User: The target is RpaA, an OmpR-family two-component response regulator from Patescibacteria group.
Target sequence (possibly one domain of the protein): MKKILIIEDDTILLSTLADNLTQAGFEIIKAEDGEKGLVSALDAKPDLILLDILLPKMDGITLLKKLRQDAWGKRVPVIILTNLNSPKDIAEAVEWAEEYLIKSEWKIEDVIGRVREKLKQ
Starting antibody, heavy and light variable chains: VH: EVQLVESGGGVVQPGRSLRLSCAASGFTIRYYPMHWVRQAPGRGLEWVAVIKGSSGEIHYVDSVKGRFTISRDNSKNTLYLQMNSLRAEDTAVYFCASDLTGIPHDNDYWGQGTLVTVSS VL: DIQMTQSPSSLSASVGDRVTITCRASQSINIFVNWYQQKPGKAPNLLIFAIIVLKSGVPSRFSGSGSGTEFTLTISSLQPEDFAAYYCLQTGSSPYTFGQGTRLEIK

This is the structural model for those sequences.
Amino acid sequence: MKKILIIEDDTILLSTLADNLTQAGFEIIKAEDGEKGLVSALDAKPDLILLDILLPKMDGITLLKKLRQDAWGKRVPVIILTNLNSPKDIAEAVEWAEEYLIKSEWKIEDVIGRVREKLKQ
Amino acid sequence: EVQLVESGGGVVQPGRSLRLSCAASGFTIRYYPMHWVRQAPGRGLEWVAVIKGSSGEIHYVDSVKGRFTISRDNSKNTLYLQMNSLRAEDTAVYFCASDLTGIPHDNDYWGQGTLVTVSS
Amino acid sequence: DIQMTQSPSSLSASVGDRVTITCRASQSINIFVNWYQQKPGKAPNLLIFAIIVLKSGVPSRFSGSGSGTEFTLTISSLQPEDFAAYYCLQTGSSPYTFGQGTRLEIK
Repeated sequence: MKKILIIEDDTILLSTLADNLTQAGFEIIKAEDGEKGLVSALDAKPDLILLDILLPKMDGITLLKKLRQDAWGKRVPVIILTNLNSPKDIAEAVEWAEEYLIKSEWKIEDVIGRVREKLKQ
Repeated sequence: EVQLVESGGGVVQPGRSLRLSCAASGFTIRYYPMHWVRQAPGRGLEWVAVIKGSSGEIHYVDSVKGRFTISRDNSKNTLYLQMNSLRAEDTAVYFCASDLTGIPHDNDYWGQGTLVTVSS
Repeated sequence: DIQMTQSPSSLSASVGDRVTITCRASQSINIFVNWYQQKPGKAPNLLIFAIIVLKSGVPSRFSGSGSGTEFTLTISSLQPEDFAAYYCLQTGSSPYTFGQGTRLEIK
């Protein structure tokens, strides 16, 4: 069973994503802030990380840079799912993550489909 | 690997119909916006139509509304363009493409195109 | 509908030159502007998305800039393989619209 870590401070969205991905057959680890997110990533070593950038304690870009410094963490697939949509934020993020999904542009079913495809590889 | 392969182009008389297909492999078209883009010989690119991911929302350029129908068969992972009442100005190479926004930055895929020639 | 007016329509330049191509939008566009390169007989290739972001594998001599209604593609030091047509595309509003294209010829 593949493990997915979801790092998202919006508890409603976090629960919705977790429920949908659990029904899709994944084991879900939740984190509600960047500090817990980084610790959970390094401890649990999930198969994929779904990451918001706007997080309390440690923002998602800082988390991602620290993750990529770890030997395991430098290769784990990360999909960003966030409301931040400025060109500058996207430009900074794409050096470190597999994909950047703007929440308002993607239906949750399509996000789930992206995750399934990434993990079938 | 990802591949988009168009087929169904050819030479047809004005007023006739033609159906284009775009077979996709290496990804599931159901989750992505899928587009047709055309290019008349020696001319620039023109966006024609989109069918969006799971929503299935459809949009067309005005010049083809009422004549062209975009559709897909998700079980065959294939995109279609039904072109009715063809006109000479529809003569073009027709490309299928995925996700033209580019923001999921590894999802910009194009086929090599299929030529449609509408002439007497 | 948003019109994209691209200039120049054609351009001749030498290897090593700095080249700029401009698109003007008839309405303000927030983020959804892409630049494409197309070589003869081939499908377009994405160079830049979200105005400024280089697609993976695109040489760093390509850059994008702009905001609002004016957007620019720059090639900082032209190479022989850069002979191609270039197009901007807006995807902020349906129908999506390309600029008319710029044919870049190497002298």
The structures and binding effects discussed here are plausible, but all of them are computed and none has been measured. Round one changes heavy H105->N. Is that variant worth synthesizing if my goal is a tighter predicted binder?

Expert: Probably not; predicted binding looks unchanged. H105 sits in CDR-H3, where it packs against target V94 and E99 and its side chain hydrogen-bonds to the backbone of target E98. N105 is smaller and only grazes V94, A97 and E98. Losing those contacts without a predicted penalty suggests that H105 contributes little here. The working design keeps H105.

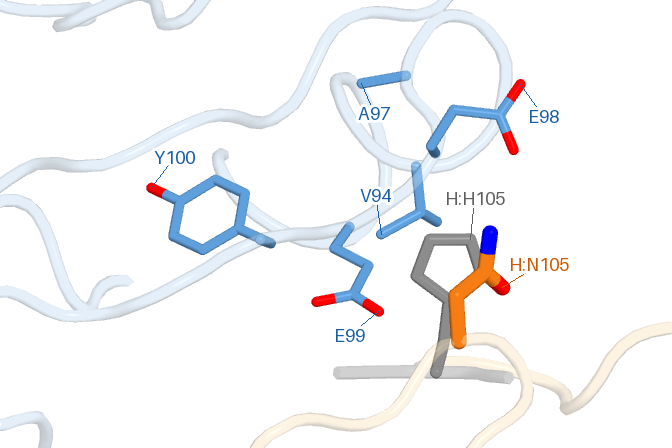
Heavy H105->N, with the old side chain in gray, the new one in orange and target residues V94, A97, E98, E99 and Y100 in blue. Throughout, dashed lines are the polar contacts of just the one model drawn; the description keeps to bonds found in a majority of the models.

User: Next is heavy P104->G, in the same loop. Rate it: helps, hurts, or neutral?

Expert: Helps, by prediction. P104 packs on target L101 and W106, while G104 has no side chain and merely brushes R114. Elsewhere the contacts are mixed. Heavy Y31 now packs on target R116 and E117, and the backbone of heavy S55 hydrogen-bonds to D110, but hydrogen bonds from heavy T28 to E117 and heavy S54 to D110 drop out. Glycine is more flexible than proline, which may let the loop settle better, though the contacts don't prove it. G104 joins the working design.

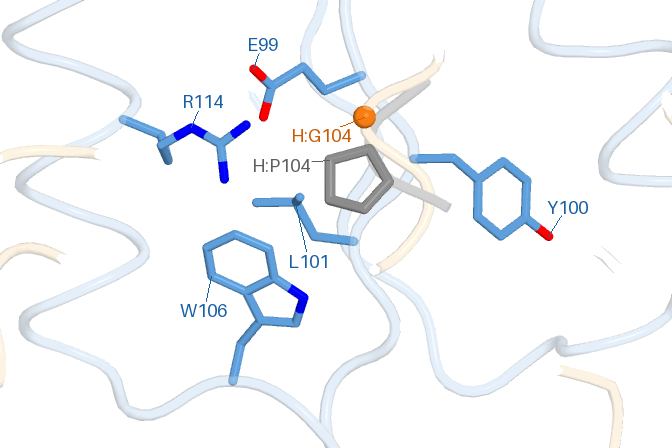
Heavy P104->G, shown with target residues E99, Y100, L101, W106 and R114.

User: Now two changes together: heavy G102->P in CDR-H3 and light F32->Y in CDR-L1. Is this binder worse than the working design?

Expert: Yes, it is predicted to bind worse. Heavy G102 lightly touches target Y100 and W106, and P102 has no lasting contact. Light F32 packs on target I102 and E105; Y32 still packs on E105 and adds a hydrogen bond to it, but leaves I102. Heavy Y31 also loses its packing on R116 and E117. Proline's rigidity may disturb the loop, but the two changes came as a pair, so neither can be blamed alone. Both are dropped.

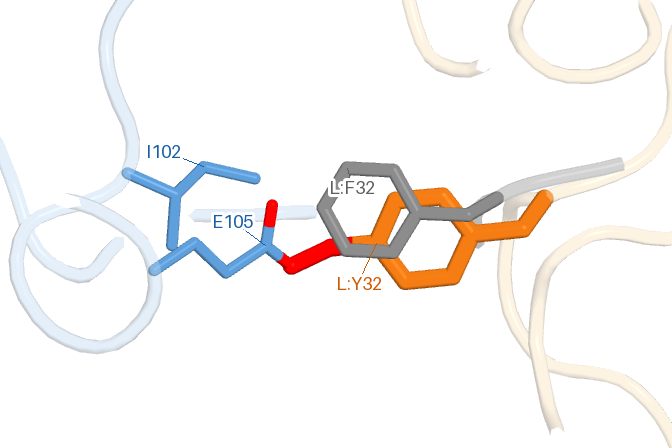
Light F32->Y, shown with target residues I102 and E105.

User: Heavy I103->V trims a greasy side chain next door. Is it expected to be affinity-enhancing or affinity-reducing?

Expert: Expected to be neither. I103, in CDR-H3, packs on target Y100 and shares a backbone-to-backbone hydrogen bond with it. V103 packs on I90, Y100 and I102, without that hydrogen bond. Both side chains are hydrophobic and close in size, which probably explains the similar prediction. I103 stays.

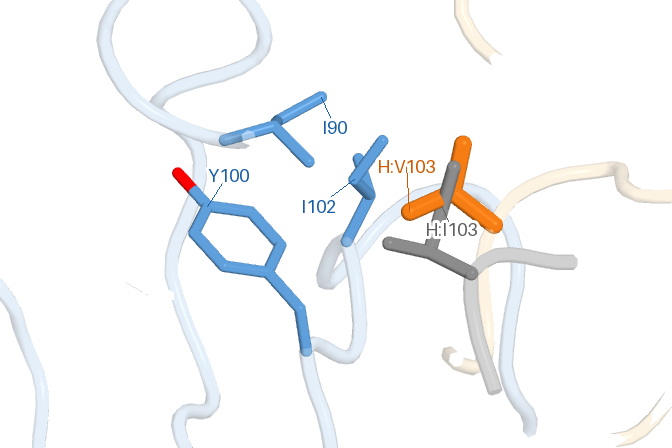
Heavy I103->V, shown with target residues I90, Y100 and I102.

User: Another pair, both in the heavy chain: P33->S in CDR-H1 and S55->E in CDR-H2. Does the variant lose or gain affinity relative to the working design?

Expert: It is predicted to gain affinity. P33 only skims target R114, and S33 makes no steady contact. The visible shift is at 55: S55 hydrogen-bonds to target D110 through both backbone and side chain, whereas E55 packs on K107 and forms a salt bridge with it. That replaces a salt bridge K107 had with heavy E57, and the side chain of heavy S54 now hydrogen-bonds to D110. An acid facing a lysine is a sensible match, but the changes weren't separated, so the credit is shared. Both enter the working design.

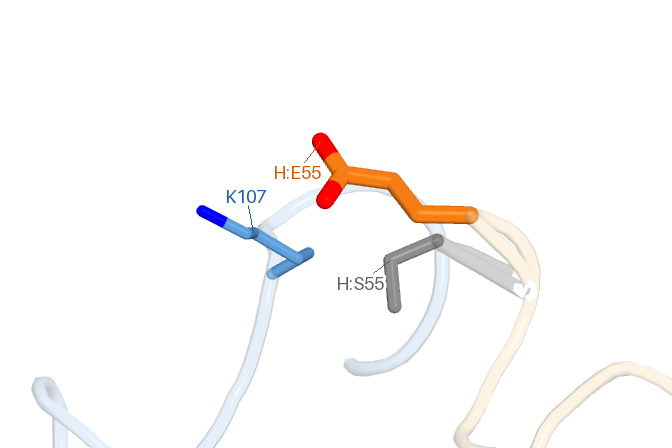
Heavy S55->E, with the old binder laid onto the new pose and target residue K107 shown.

User: With that new background, heavy I103->V comes up again. Is it worth synthesizing if I want stronger predicted binding?

Expert: No, it is predicted to bind worse this time. Both I103 and V103 pack on target I90 and Y100, and light I51 even gains packing on P87, so the contacts don't account for the drop. Valine's smaller side chain may fill the space less well, but its effect clearly depends on the rest of the design. I103 remains.

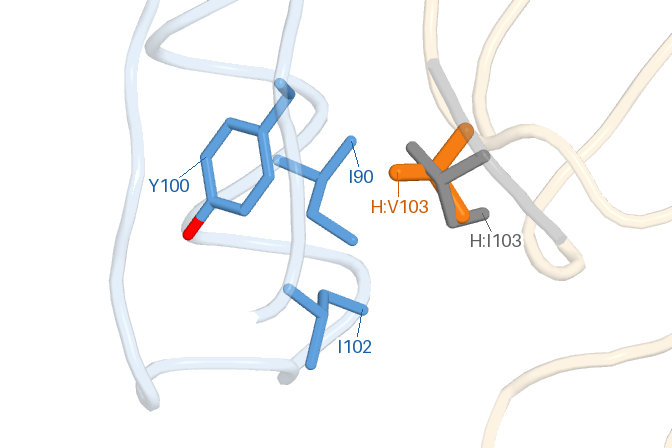
Heavy I103->V in the updated design, shown with target residues I90, Y100 and I102.

User: What about heavy G102->P together with heavy I103->V? Helps, hurts, or neutral?

Expert: Hurts, by prediction. Neither G102 nor P102 has a steady target contact. V103 keeps the packing on target I90 and Y100 and adds a backbone-to-backbone hydrogen bond with Y100, yet that doesn't rescue the variant. I103->V was already unfavorable alone in this background, so this round can't show what P102 adds. Neither change is kept.

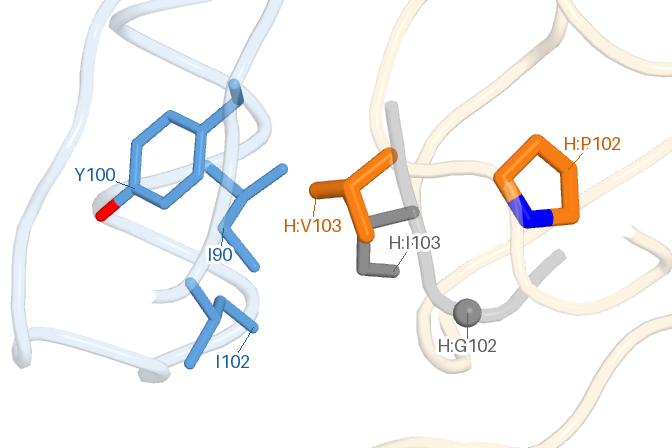
Heavy G102->P with heavy I103->V, shown with target residues I90, Y100 and I102.

User: Back to CDR-L1, with light F32->L. Is the result a worse binder than the working design?

Expert: Yes, it is predicted to bind worse. F32 packs on target E105, and L32 makes no steady contact at all. Leucine is smaller and lacks the aromatic ring, so it probably can't replace that packing. F32 stays.

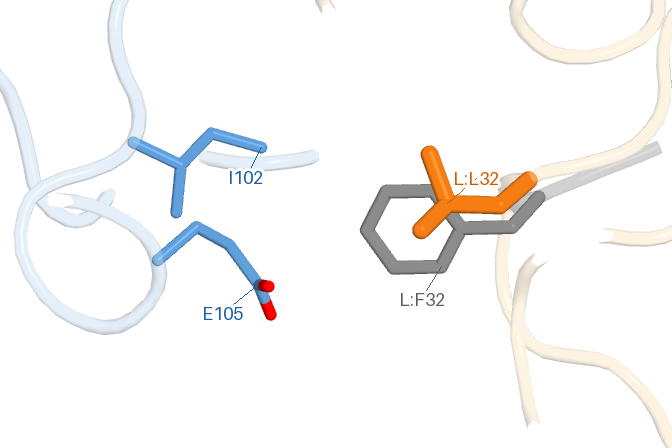
Light F32->L, shown with target residues I102 and E105.

User: Heavy I103->R swaps a greasy residue for a charged one. Is it expected to be affinity-enhancing or affinity-reducing?

Expert: Expected to be reducing, and by a large margin. I103 packs on target I90 and Y100. R103 packs on E105 instead and brings its positive charge close to target R114. The whole predicted pose shifts, and the side-chain hydrogen bonds from heavy T28 to E117 and heavy S54 to D110 disappear. Putting a long, charged side chain in a hydrophobic spot is the likely problem. I103 stays.

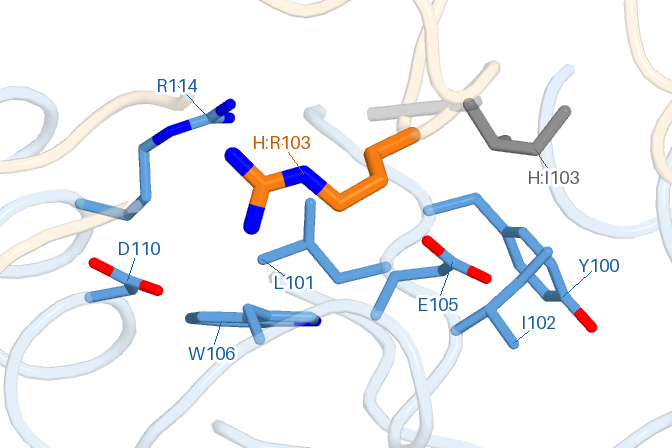
Heavy I103->R, shown with target residues Y100, L101, I102, E105, W106, D110 and R114.

User: Heavy G104->I puts a bulky side chain where the glycine went in. Does it lose or gain affinity?

Expert: It is predicted to lose affinity. G104 does little more than graze target E98. I104 does pack on Y100, and heavy Y32 gains a hydrogen bond to E117, but the salt bridge between heavy E55 and target K107 is gone. The added bulk may disturb the arrangement around it, so new packing isn't enough by itself. G104 stays.

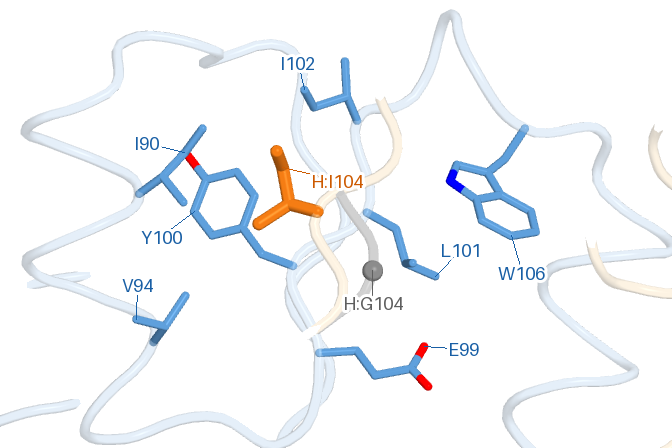
Heavy G104->I, shown with target residues I90, V94, E99, Y100, L101, I102 and W106.

User: Light N30->S is a small polar swap in CDR-L1. Is it worth synthesizing?

Expert: Yes, likely worth it: it is predicted to bind better. The contacts don't say why, since N30 and S30 both make only glancing contact with target N85. Serine is smaller and still polar, so it is at least tolerated chemistry here, but the cause of the gain is open. S30 joins the working design.

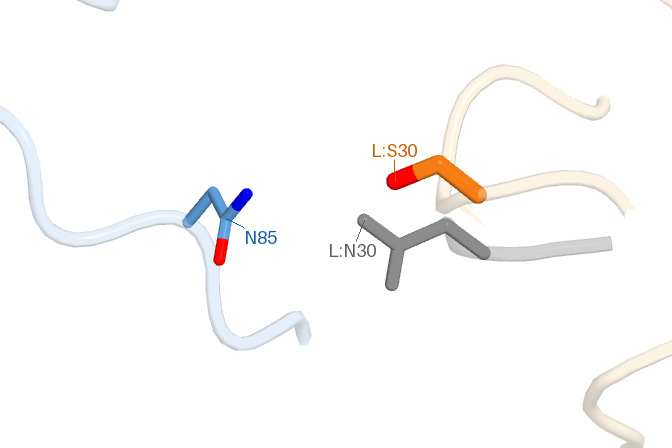
Light N30->S, shown with target residue N85.

User: Turning to CDR-H1, rate heavy Y31->L: helps, hurts, or neutral?

Expert: Hurts, with a large predicted loss. Y31 packs on target G113. With L31, the modelling no longer settles on a believable placement of the binder, so there are no new contacts to interpret. Leucine lacks both tyrosine's aromatic ring and its polar hydroxyl, and one or both may matter. Y31 stays.

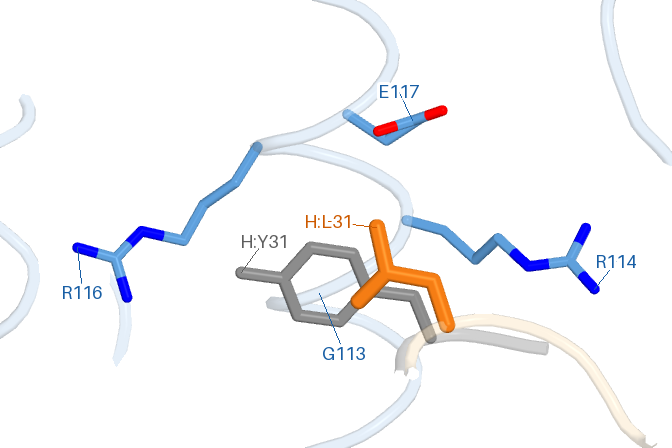
Heavy Y31->L, shown with target residues G113, R114, R116 and E117.

User: Heavy S54->D adds a negative charge in CDR-H2. Is the binder worse than the working design after it?

Expert: Yes, it is predicted to bind worse. S54 packs on target E109 and hydrogen-bonds to D110 through both its backbone and its side chain. D54 keeps only the backbone hydrogen bond. Both target neighbors are acidic, so a third negative charge is probably repelled. S54 stays.

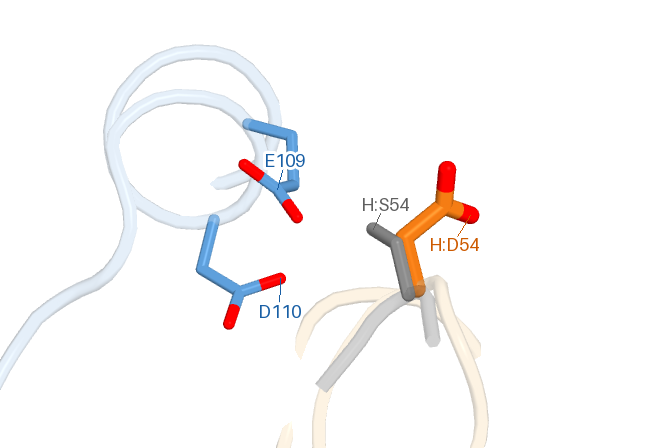
Heavy S54->D, shown with target residues E109 and D110.

User: Heavy Y31->F keeps the ring this time, and it comes with heavy D99->S in CDR-H3. Enhancing or reducing?

Expert: Expected to be strongly reducing. Y31 packs on target G113, and D99 forms a salt bridge with target R114 despite having the like-charged target E99 nearby. With F31 and S99, the predicted placement again falls apart. Serine carries no charge, so it can't maintain the salt bridge, and phenylalanine lacks tyrosine's hydroxyl. Either loss could matter, and this pair can't separate them. Both original residues stay.

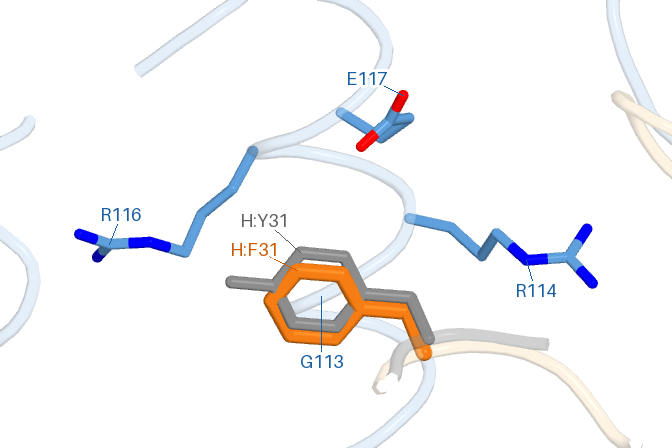
Heavy Y31->F, with the variant laid onto the earlier design's pose and target residues G113, R114, R116 and E117 shown.

User: Heavy I103->V returns, now with light S30 in place. Does it lose or gain affinity?

Expert: It is predicted to lose affinity. The listed contacts are identical: I103 and V103 both pack on target I90 and Y100 and share a backbone-to-backbone hydrogen bond with Y100. Isoleucine's slightly larger hydrophobic surface may be what counts, but the contacts don't show it. I103 stays.

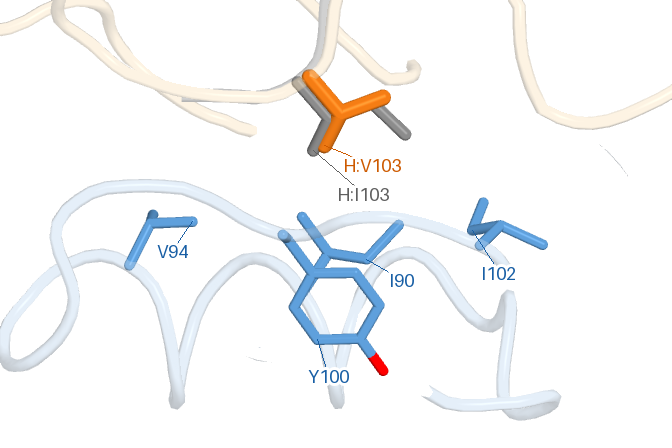
Heavy I103->V in the design carrying light S30, shown with target residues I90, V94, Y100 and I102.

User: And heavy G102->P combined with heavy H105->L? Is that one worth synthesizing?

Expert: No, it is predicted to bind worse. P102, like G102, has no steady target contact. H105 packs on target V94, while L105 packs on V94, E98 and E99, and light V53 also reaches V94. More contacts, then, but a poorer prediction. A greasy leucine beside two glutamates is a doubtful match, though P102 could equally be at fault. Neither change is kept.

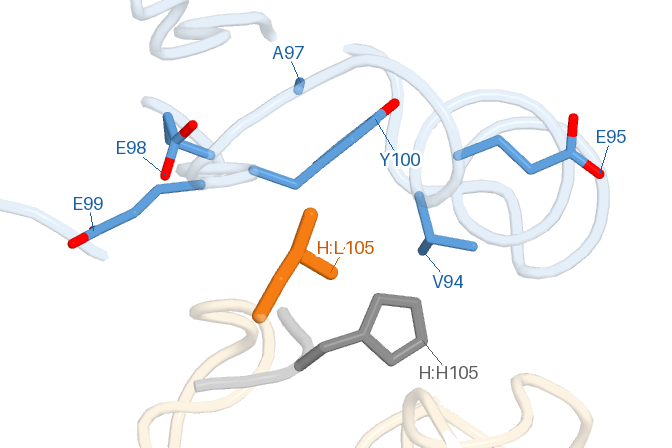
Heavy H105->L, shown with target residues V94, E95, A97, E98, E99 and Y100.

User: So where does the working design end up?

Expert: The overall best carries four changes from the start: heavy P33->S, S55->E and P104->G, and light N30->S. It is predicted to bind far better than the starting antibody, with a confident modelled interface.
Final design, heavy and light variable chains: VH: EVQLVESGGGVVQPGRSLRLSCAASGFTIRYYSMHWVRQAPGRGLEWVAVIKGSEGEIHYVDSVKGRFTISRDNSKNTLYLQMNSLRAEDTAVYFCASDLTGIGHDNDYWGQGTLVTVSS VL: DIQMTQSPSSLSASVGDRVTITCRASQSISIFVNWYQQKPGKAPNLLIFAIIVLKSGVPSRFSGSGSGTEFTLTISSLQPEDFAAYYCLQTGSSPYTFGQGTRLEIK

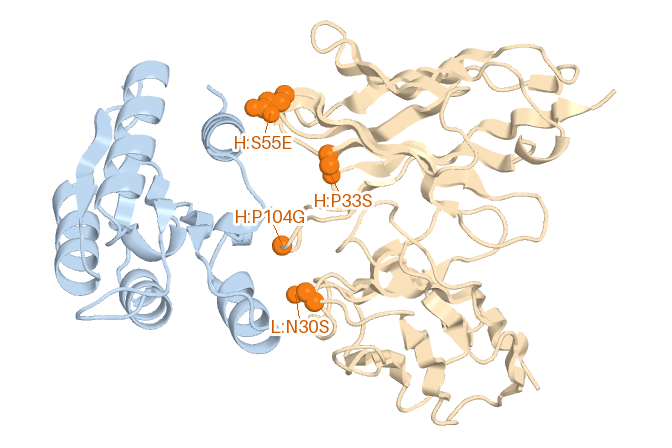
The whole final complex, with the target in pale blue, the binder in pale orange and the side chains that differ from the start as orange spheres.

User: What does this target want from a binder?

Expert: The predictions favor matching each patch of the target with its own chemistry.

Around target I90 and Y100, they favor a hydrophobic side chain at heavy 103. Isoleucine is the safest choice: valine is neutral at first and unfavorable in later backgrounds, and arginine is far worse. Light I31, I52 and V53 extend the greasy contact over P87, I90 and A91, but they are never varied, so their importance is inferred from contacts alone.

Around the acidic residues E109 and D110, they favor a small, uncharged polar residue at heavy 54; aspartate there is unfavorable. The basic residues call for the opposite. Heavy E55 pairs with target K107, and heavy D99 pairs with R114, though both positions were changed only alongside others.

Aromatic residues suit two places. Light F32 packs on E105, and leucine is a poor substitute; tyrosine was tried only in a losing pair. Heavy Y31 looks critical beside G113, since leucine causes a large predicted loss. Phenylalanine failed too, but together with the loss of D99. Heavy T28 and Y32 reach E117 and R114 and remain untested.

In CDR-H3, glycine at heavy 104 is favored over both proline and isoleucine. Proline at heavy 102 appears only in losing combinations, so it is suspect, not condemned. Heavy 105 tolerates asparagine, and leucine has no support.

Above all, avoid misplaced charge, and don't simply count contacts: several variants gain some and are still predicted to bind worse.